# Substitutions in a minibinder against a HicA family toxin

The target is a bacterial HicA family toxin from a type II toxin-antitoxin system.

Target sequence: MRNNPRDWSIDDLTTLASRKGIDWRQPGTSHVTFSYPGHVPLTVPAHKPIKPVYVKKFLELIDRAGEDDGN

Starting minibinder: NSNEAEERAEYASMSPAARRELIATLQFIRSLFLRSIRRERRAGTPDSGEIIRIYRYFLRVAERRIAFLQALLA

All structures and binding effects described here are computed predictions, not experimental measurements.

## Phe33→Leu

Phe33, in the binder's second helix, rests against target Val55 and Leu59. What happens when leucine replaces the ring?

Result: Predicted affinity is much higher, and this becomes the best design so far. Leu33 touches only target Leu59, while binder Phe58 picks up target Val55. The smaller side chain may let the surrounding hydrophobic residues fit together better.

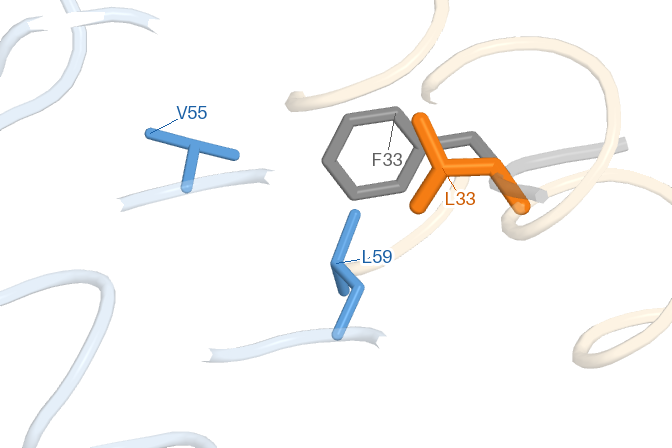
Phe33→Leu beside target Val55 and Leu59, with the old side chain gray, the new one orange and target residues blue. Throughout, dashed lines are the polar contacts of just the one model drawn; the discussion ignores those that don't recur across predictions.

## Arg39→Glu

Farther along the second helix, binder Arg39 forms a salt bridge with target Asp63. How does glutamate fare in its place?

Result: The substitution is predicted to be very damaging and is dropped. The binder can no longer be placed reliably on the target, plausibly because an attraction has become a repulsion between two acids.

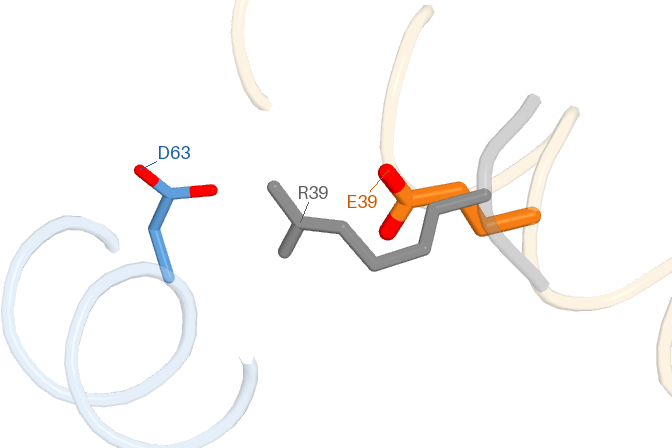
Arg39→Glu, shown with target Asp63.

## Ala62→Leu

Ala62, in the binder's third helix, lies against target Trp8. What does a larger leucine do here?

Result: Predicted affinity is lower, so alanine stays. Leu62 still meets target Trp8, but binder Leu26 loses that contact, and binder Ile29 loses target Val55. The added bulk probably displaces its neighbors.

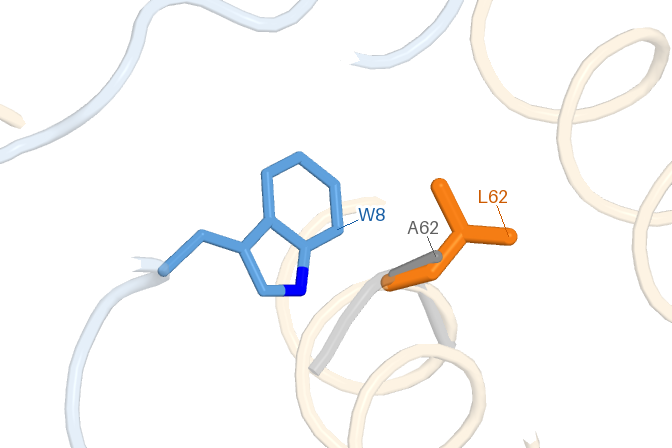
Ala62→Leu next to target Trp8.

## Leu22→Trp

Leu22, early in the binder's second helix, contacts target Pro52. How does tryptophan compare?

Result: It is predicted to be harmful, and leucine is kept. Trp22 touches the same proline and finds no additional partner. Aromatic rings often stack well on proline, and the contacts do not explain the decline.

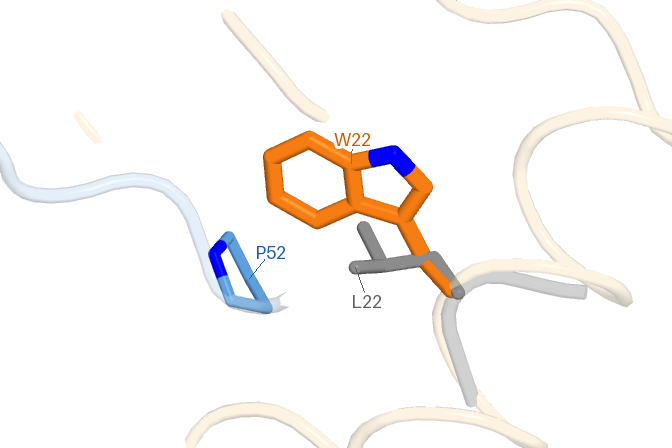
Leu22→Trp alongside target Pro52.

## Leu32→Arg

Binder Leu32, in the second helix, lies across target Leu59 and Glu60. What follows from putting a positively charged arginine there?

Result: Predicted affinity is much lower, and the design is set aside. Arg32 forms a salt bridge with target Asp63 but gives up both of leucine's contacts. Binder Arg35 and Arg39 already pair with that aspartate, so a third arginine probably adds too little to repay the lost packing.

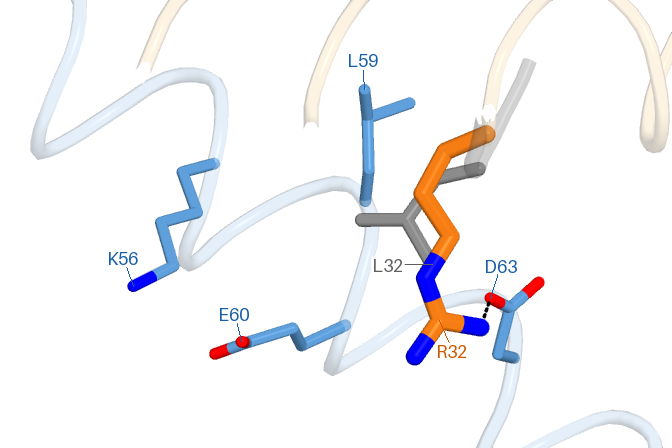
Leu32→Arg among target Lys56, Leu59, Glu60 and Asp63.

## Ile29→Leu + Tyr57→Trp

Ile29, in the binder's second helix, touches target Trp8, Pro52, Val55 and Lys56. Tyr57, in its third, meets target Arg2 and Pro5 and hydrogen-bonds to the backbone of target Asp7. What comes of exchanging each for a chemical relative?

Result: The pair is predicted to be tolerated, with no clear gain, and is not carried forward. Leu29 keeps all its partners except target Pro52, while Trp57 lies against target Pro5 and Arg6 without the hydrogen bond. Contacts come and go elsewhere too, and the effects may cancel.

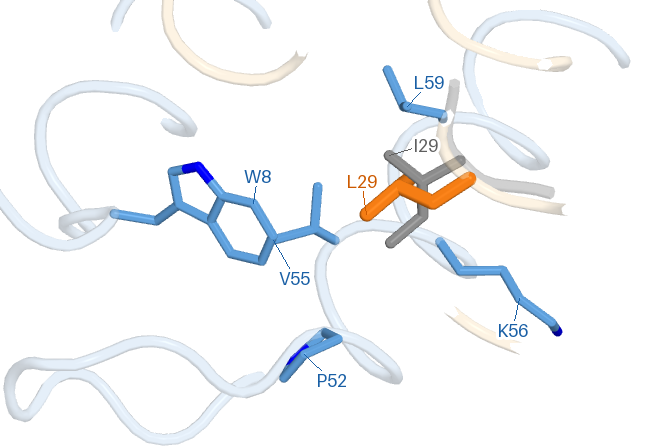
Ile29→Leu with target Trp8, Pro52, Val55, Lys56 and Leu59.

## Glu6→Ser + Leu33→Phe

Glu6, in the binder's first helix, has no lasting contact with the target, while binder Leu33 touches target Leu59. What if the first becomes serine and the second returns to phenylalanine?

Result: This design is predicted to be very harmful and is discarded. Ser6 also lacks a steady partner. Phe33 regains target Val55, as binder Ile29 and Phe58 lose it. The earlier single substitution at position 33 makes the ring the likely cause.

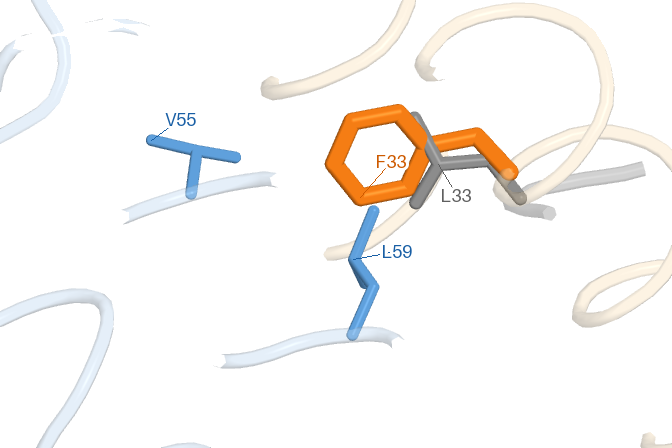
Leu33→Phe near target Val55 and Leu59.

## Leu33→Tyr

Binder Leu33 sits against target Leu59. How does tyrosine, a ring bearing a hydroxyl, behave at this position?

Result: Predicted affinity is far lower, so leucine remains. No dependable bound arrangement emerges, leaving no contacts to inspect. Together with phenylalanine, this suggests a site poorly suited to aromatic bulk, and burying a hydroxyl could add to the cost.

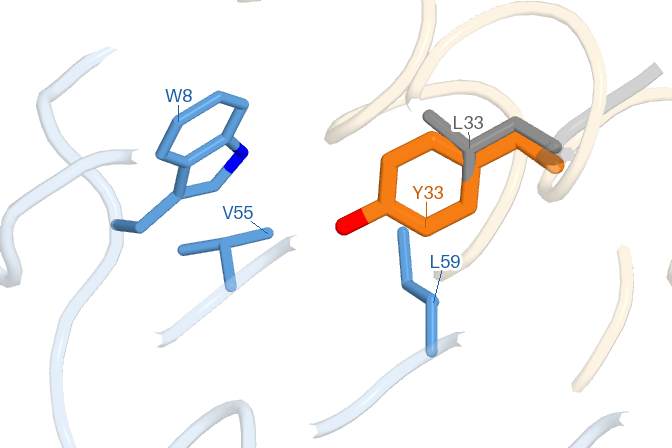
Leu33→Tyr with target Trp8, Val55 and Leu59.

## Arg35→Tyr

Arg35, in the binder's second helix, makes a salt bridge with target Asp63. What is the effect of an uncharged tyrosine?

Result: The change is predicted to be strongly damaging and is not kept. Tyr35 only grazes the aspartate, and binder Phe58 loses its backbone hydrogen bond to target Trp8. The salt bridge may help seat the whole binder, beyond supplying local attraction.

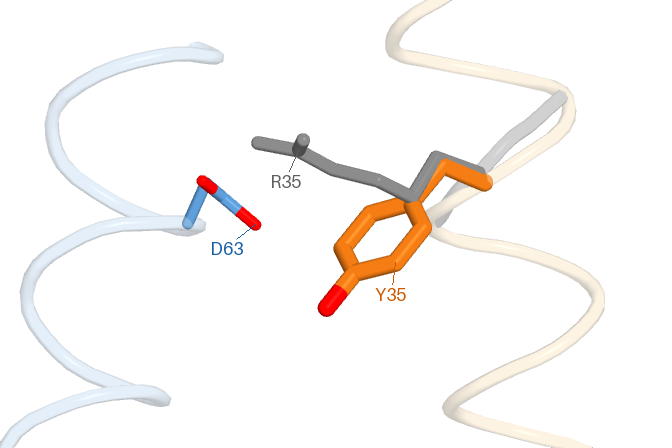
Arg35→Tyr beside target Asp63.

## Thr25→Phe + Ile51→Asp

Binder Thr25, in the second helix, touches target Pro52 and Lys56. Binder Ile51, in the third, rests on target Arg19 and Lys20. How do a ring at the first site and an acid at the second work together?

Result: Predicted affinity falls sharply, and neither substitution is retained. The binder's position on the target becomes uncertain. Phenylalanine may crowd its site, or aspartate may sacrifice packing and helix stability despite the nearby positive charges. This design cannot separate those explanations.

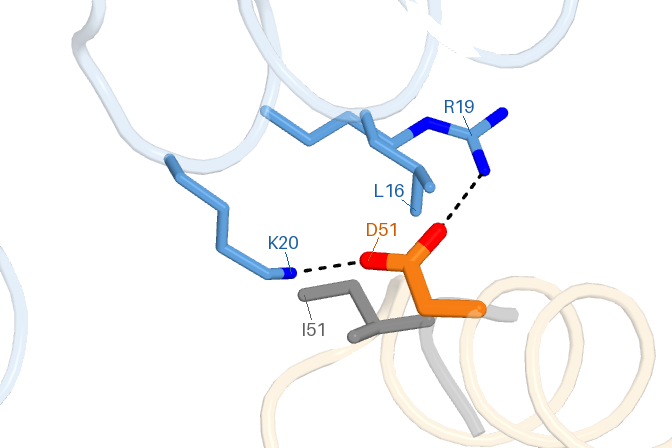
Ile51→Asp among target Leu16, Arg19 and Lys20.

## Tyr57→Arg

Binder Tyr57 reaches from the third helix to target Arg2, Pro5 and the backbone of Asp7. What changes when it becomes arginine?

Result: The substitution is predicted to be highly advantageous and joins Leu33 in the best design so far. Arg57 trades tyrosine's contacts for a salt bridge with target Asp12, which binder Ile54 now touches as well. Charge pairing is the likely benefit, something neither tyrosine nor tryptophan can offer.

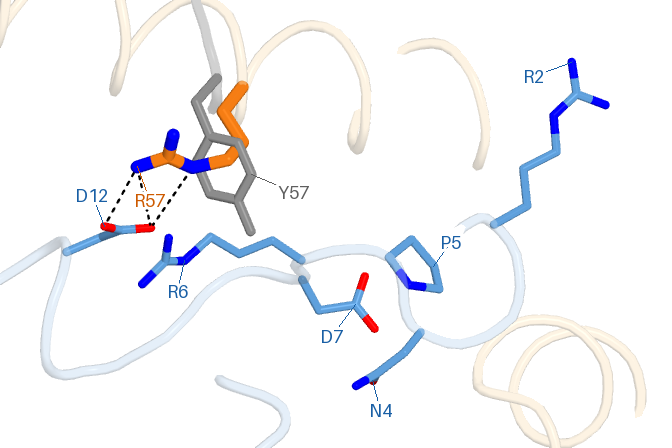
Tyr57→Arg with target Arg2, Asn4, Pro5, Arg6, Asp7 and Asp12.

## Asp47→Tyr

Asp47, near the start of the binder's third helix, lies against target Arg19. Does it matter whether this residue is an acid or a tyrosine?

Result: Predicted affinity is essentially unchanged, and aspartate stays. Tyr47 contacts the same arginine, while binder Asn3 loses a hydrogen bond to target Asp7. Either side chain seems able to provide the contact at position 47.

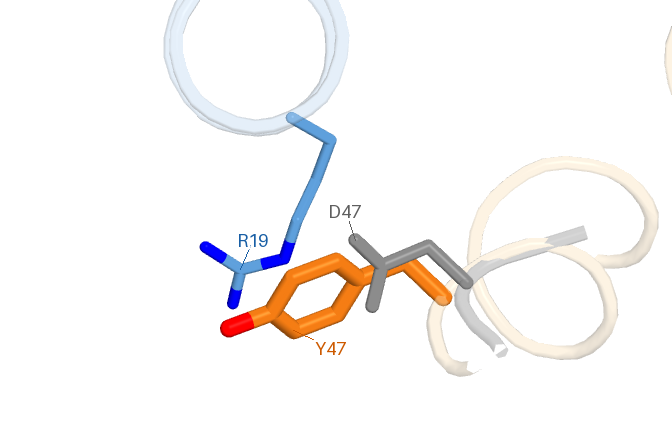
Asp47→Tyr next to target Arg19.

## Leu33→Phe + Glu40→Asp

In the binder's second helix, Leu33 touches target Leu59, and Glu40 forms a salt bridge with target Lys20. What does phenylalanine do in combination with a shorter acid?

Result: Together they are predicted to be very damaging, and both are dropped. Asp40 preserves the salt bridge and Phe33 adds target Val55, but binder Leu22, Phe28 and Ile29 each lose a contact. The ring is again the main suspect, although a cost from the shorter acid cannot be excluded.

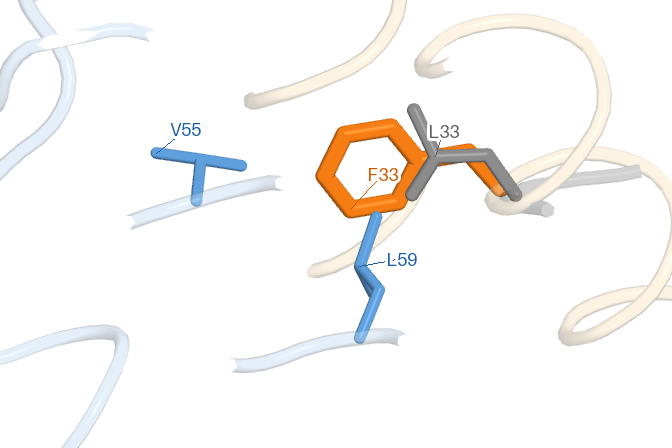
Leu33→Phe, shown with target Val55 and Leu59.

## Asn3→Asp + Leu22→Gln

Asn3, in the binder's first helix, hydrogen-bonds to target Asp7, and binder Leu22 rests on target Pro52. How does the design respond to aspartate and glutamine at these sites?

Result: The pair is predicted to be harmless but offers no advantage, so it is left behind. Asp3 touches target Asp7 without the hydrogen bond, and Gln22 only brushes the proline. Neither original interaction appears essential.

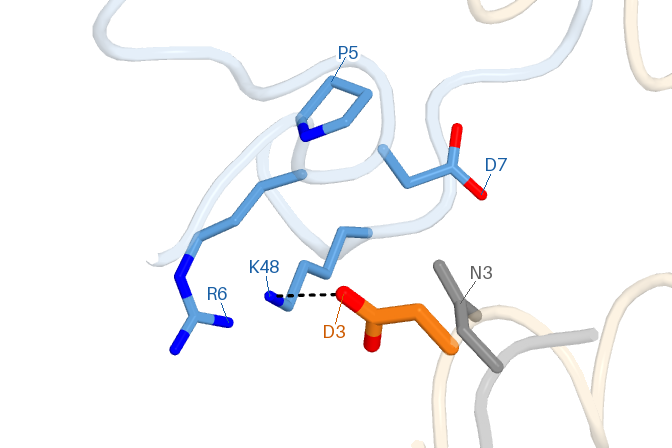
Asn3→Asp near target Pro5, Arg6, Asp7 and Lys48.

## Asn3→Arg + Thr25→Leu

In the best design so far, binder Asn3 hydrogen-bonds to target Asp7, while binder Thr25 now just skims target Pro52 and Lys56. What do the longer arginine and leucine bring?

Result: Predicted affinity stays about level, and neither is adopted. Arg3 forms a salt bridge with target Asp7 and touches target Pro49, and Leu25 settles against both of threonine's partners. However, binder Phe28 loses target Glu60 and binder Ile29 loses target Val55, which may offset those additions.

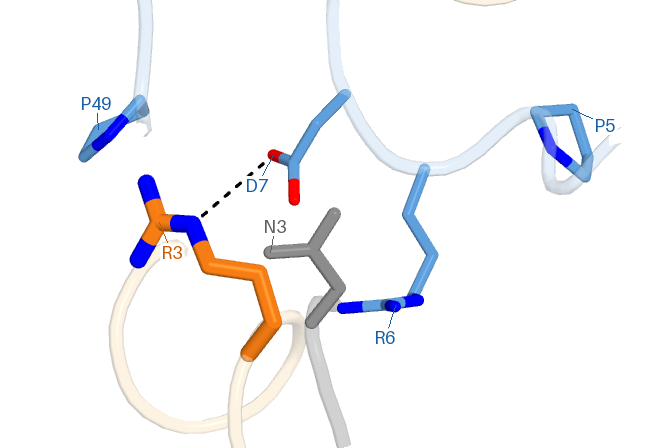
Asn3→Arg with target Pro5, Arg6, Asp7 and Pro49.

## Glu7→Val + Ser36→Leu

Glu7, in the binder's first helix, sits near the like charge of target Asp7. Ser36, in its second, has no consistent target partner. What happens when both become hydrophobic?

Result: The pair is predicted to be helpful, and both enter the best design so far. Val7 meets target Pro49, and Leu36 lies against target Leu59, Ile62 and Asp63. Salt bridges also appear from binder Glu10 to target Lys51 and from binder Asp47 to target Arg19, though some contacts with target Asp7 and Trp8 disappear. Relief of charge repulsion and added hydrophobic packing are both plausible reasons, but neither substitution is tested alone.

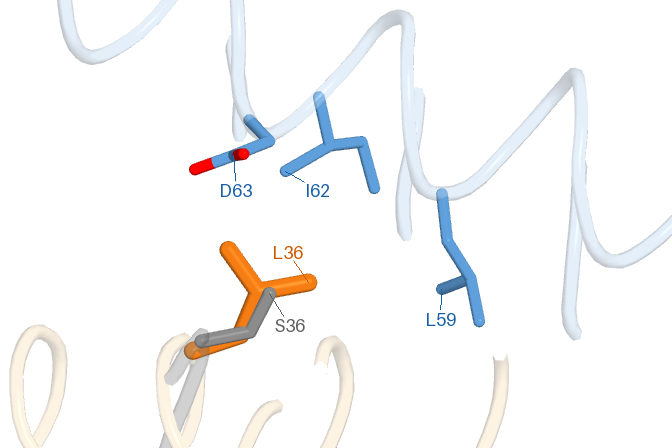
Ser36→Leu beside target Leu59, Ile62 and Asp63.

## Phe33→Leu + Tyr57→Arg + Glu7→Val + Ser36→Leu

The best design overall carries these four substitutions. Its predicted affinity is much higher than that of the starting design, and its interface is modelled with confidence.

Its sequence: NSNEAEVRAEYASMSPAARRELIATLQFIRSLLLRLIRRERRAGTPDSGEIIRIYRRFLRVAERRIAFLQALLA

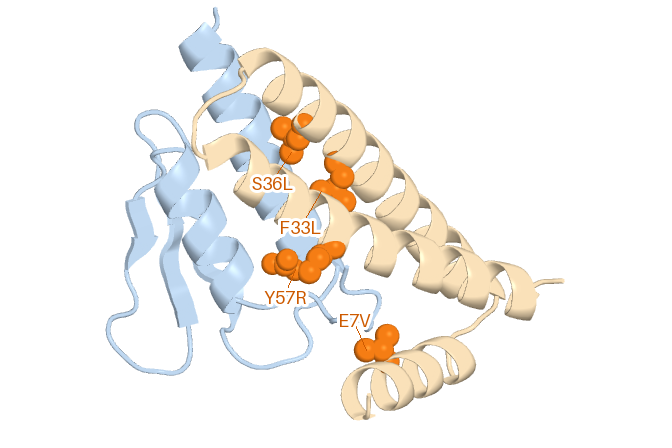
The whole final complex, with the target pale blue, the binder pale orange and side chains that differ from the start as orange spheres.

## What this target wants from a binder

The predictions favor a hydrophobic face built from the binder's second and third helices. Binder Leu26, Phe58 and Val61 surround target Trp8, and binder Ile29 covers target Pro52, Val55 and Lys56. Leucines at binder positions 32, 33 and 36 gather around target Leu59, while binder Ile51, Ile54 and Tyr55 cover target Leu16. Fit appears to matter more than bulk, with leucine preferred at 33 and alanine at 62.

Around that face, the predictions favor complementary charges: arginines at binder positions 35 and 39 for target Asp63, and at 57 for target Asp12. The best design also sets acids opposite target Arg19, Lys20 and Lys51, though their individual value is less clear, and has an uncharged valine at position 7. Binder positions 3 and 47 appear permissive.

The predictions argue against aromatic rings at binder position 33, tryptophan at 22, leucine at 62, and phenylalanine at 25 combined with aspartate at 51. They also discourage giving up either arginine that pairs with target Asp63, or trading the packing of binder Leu32 for another salt bridge to that same acid.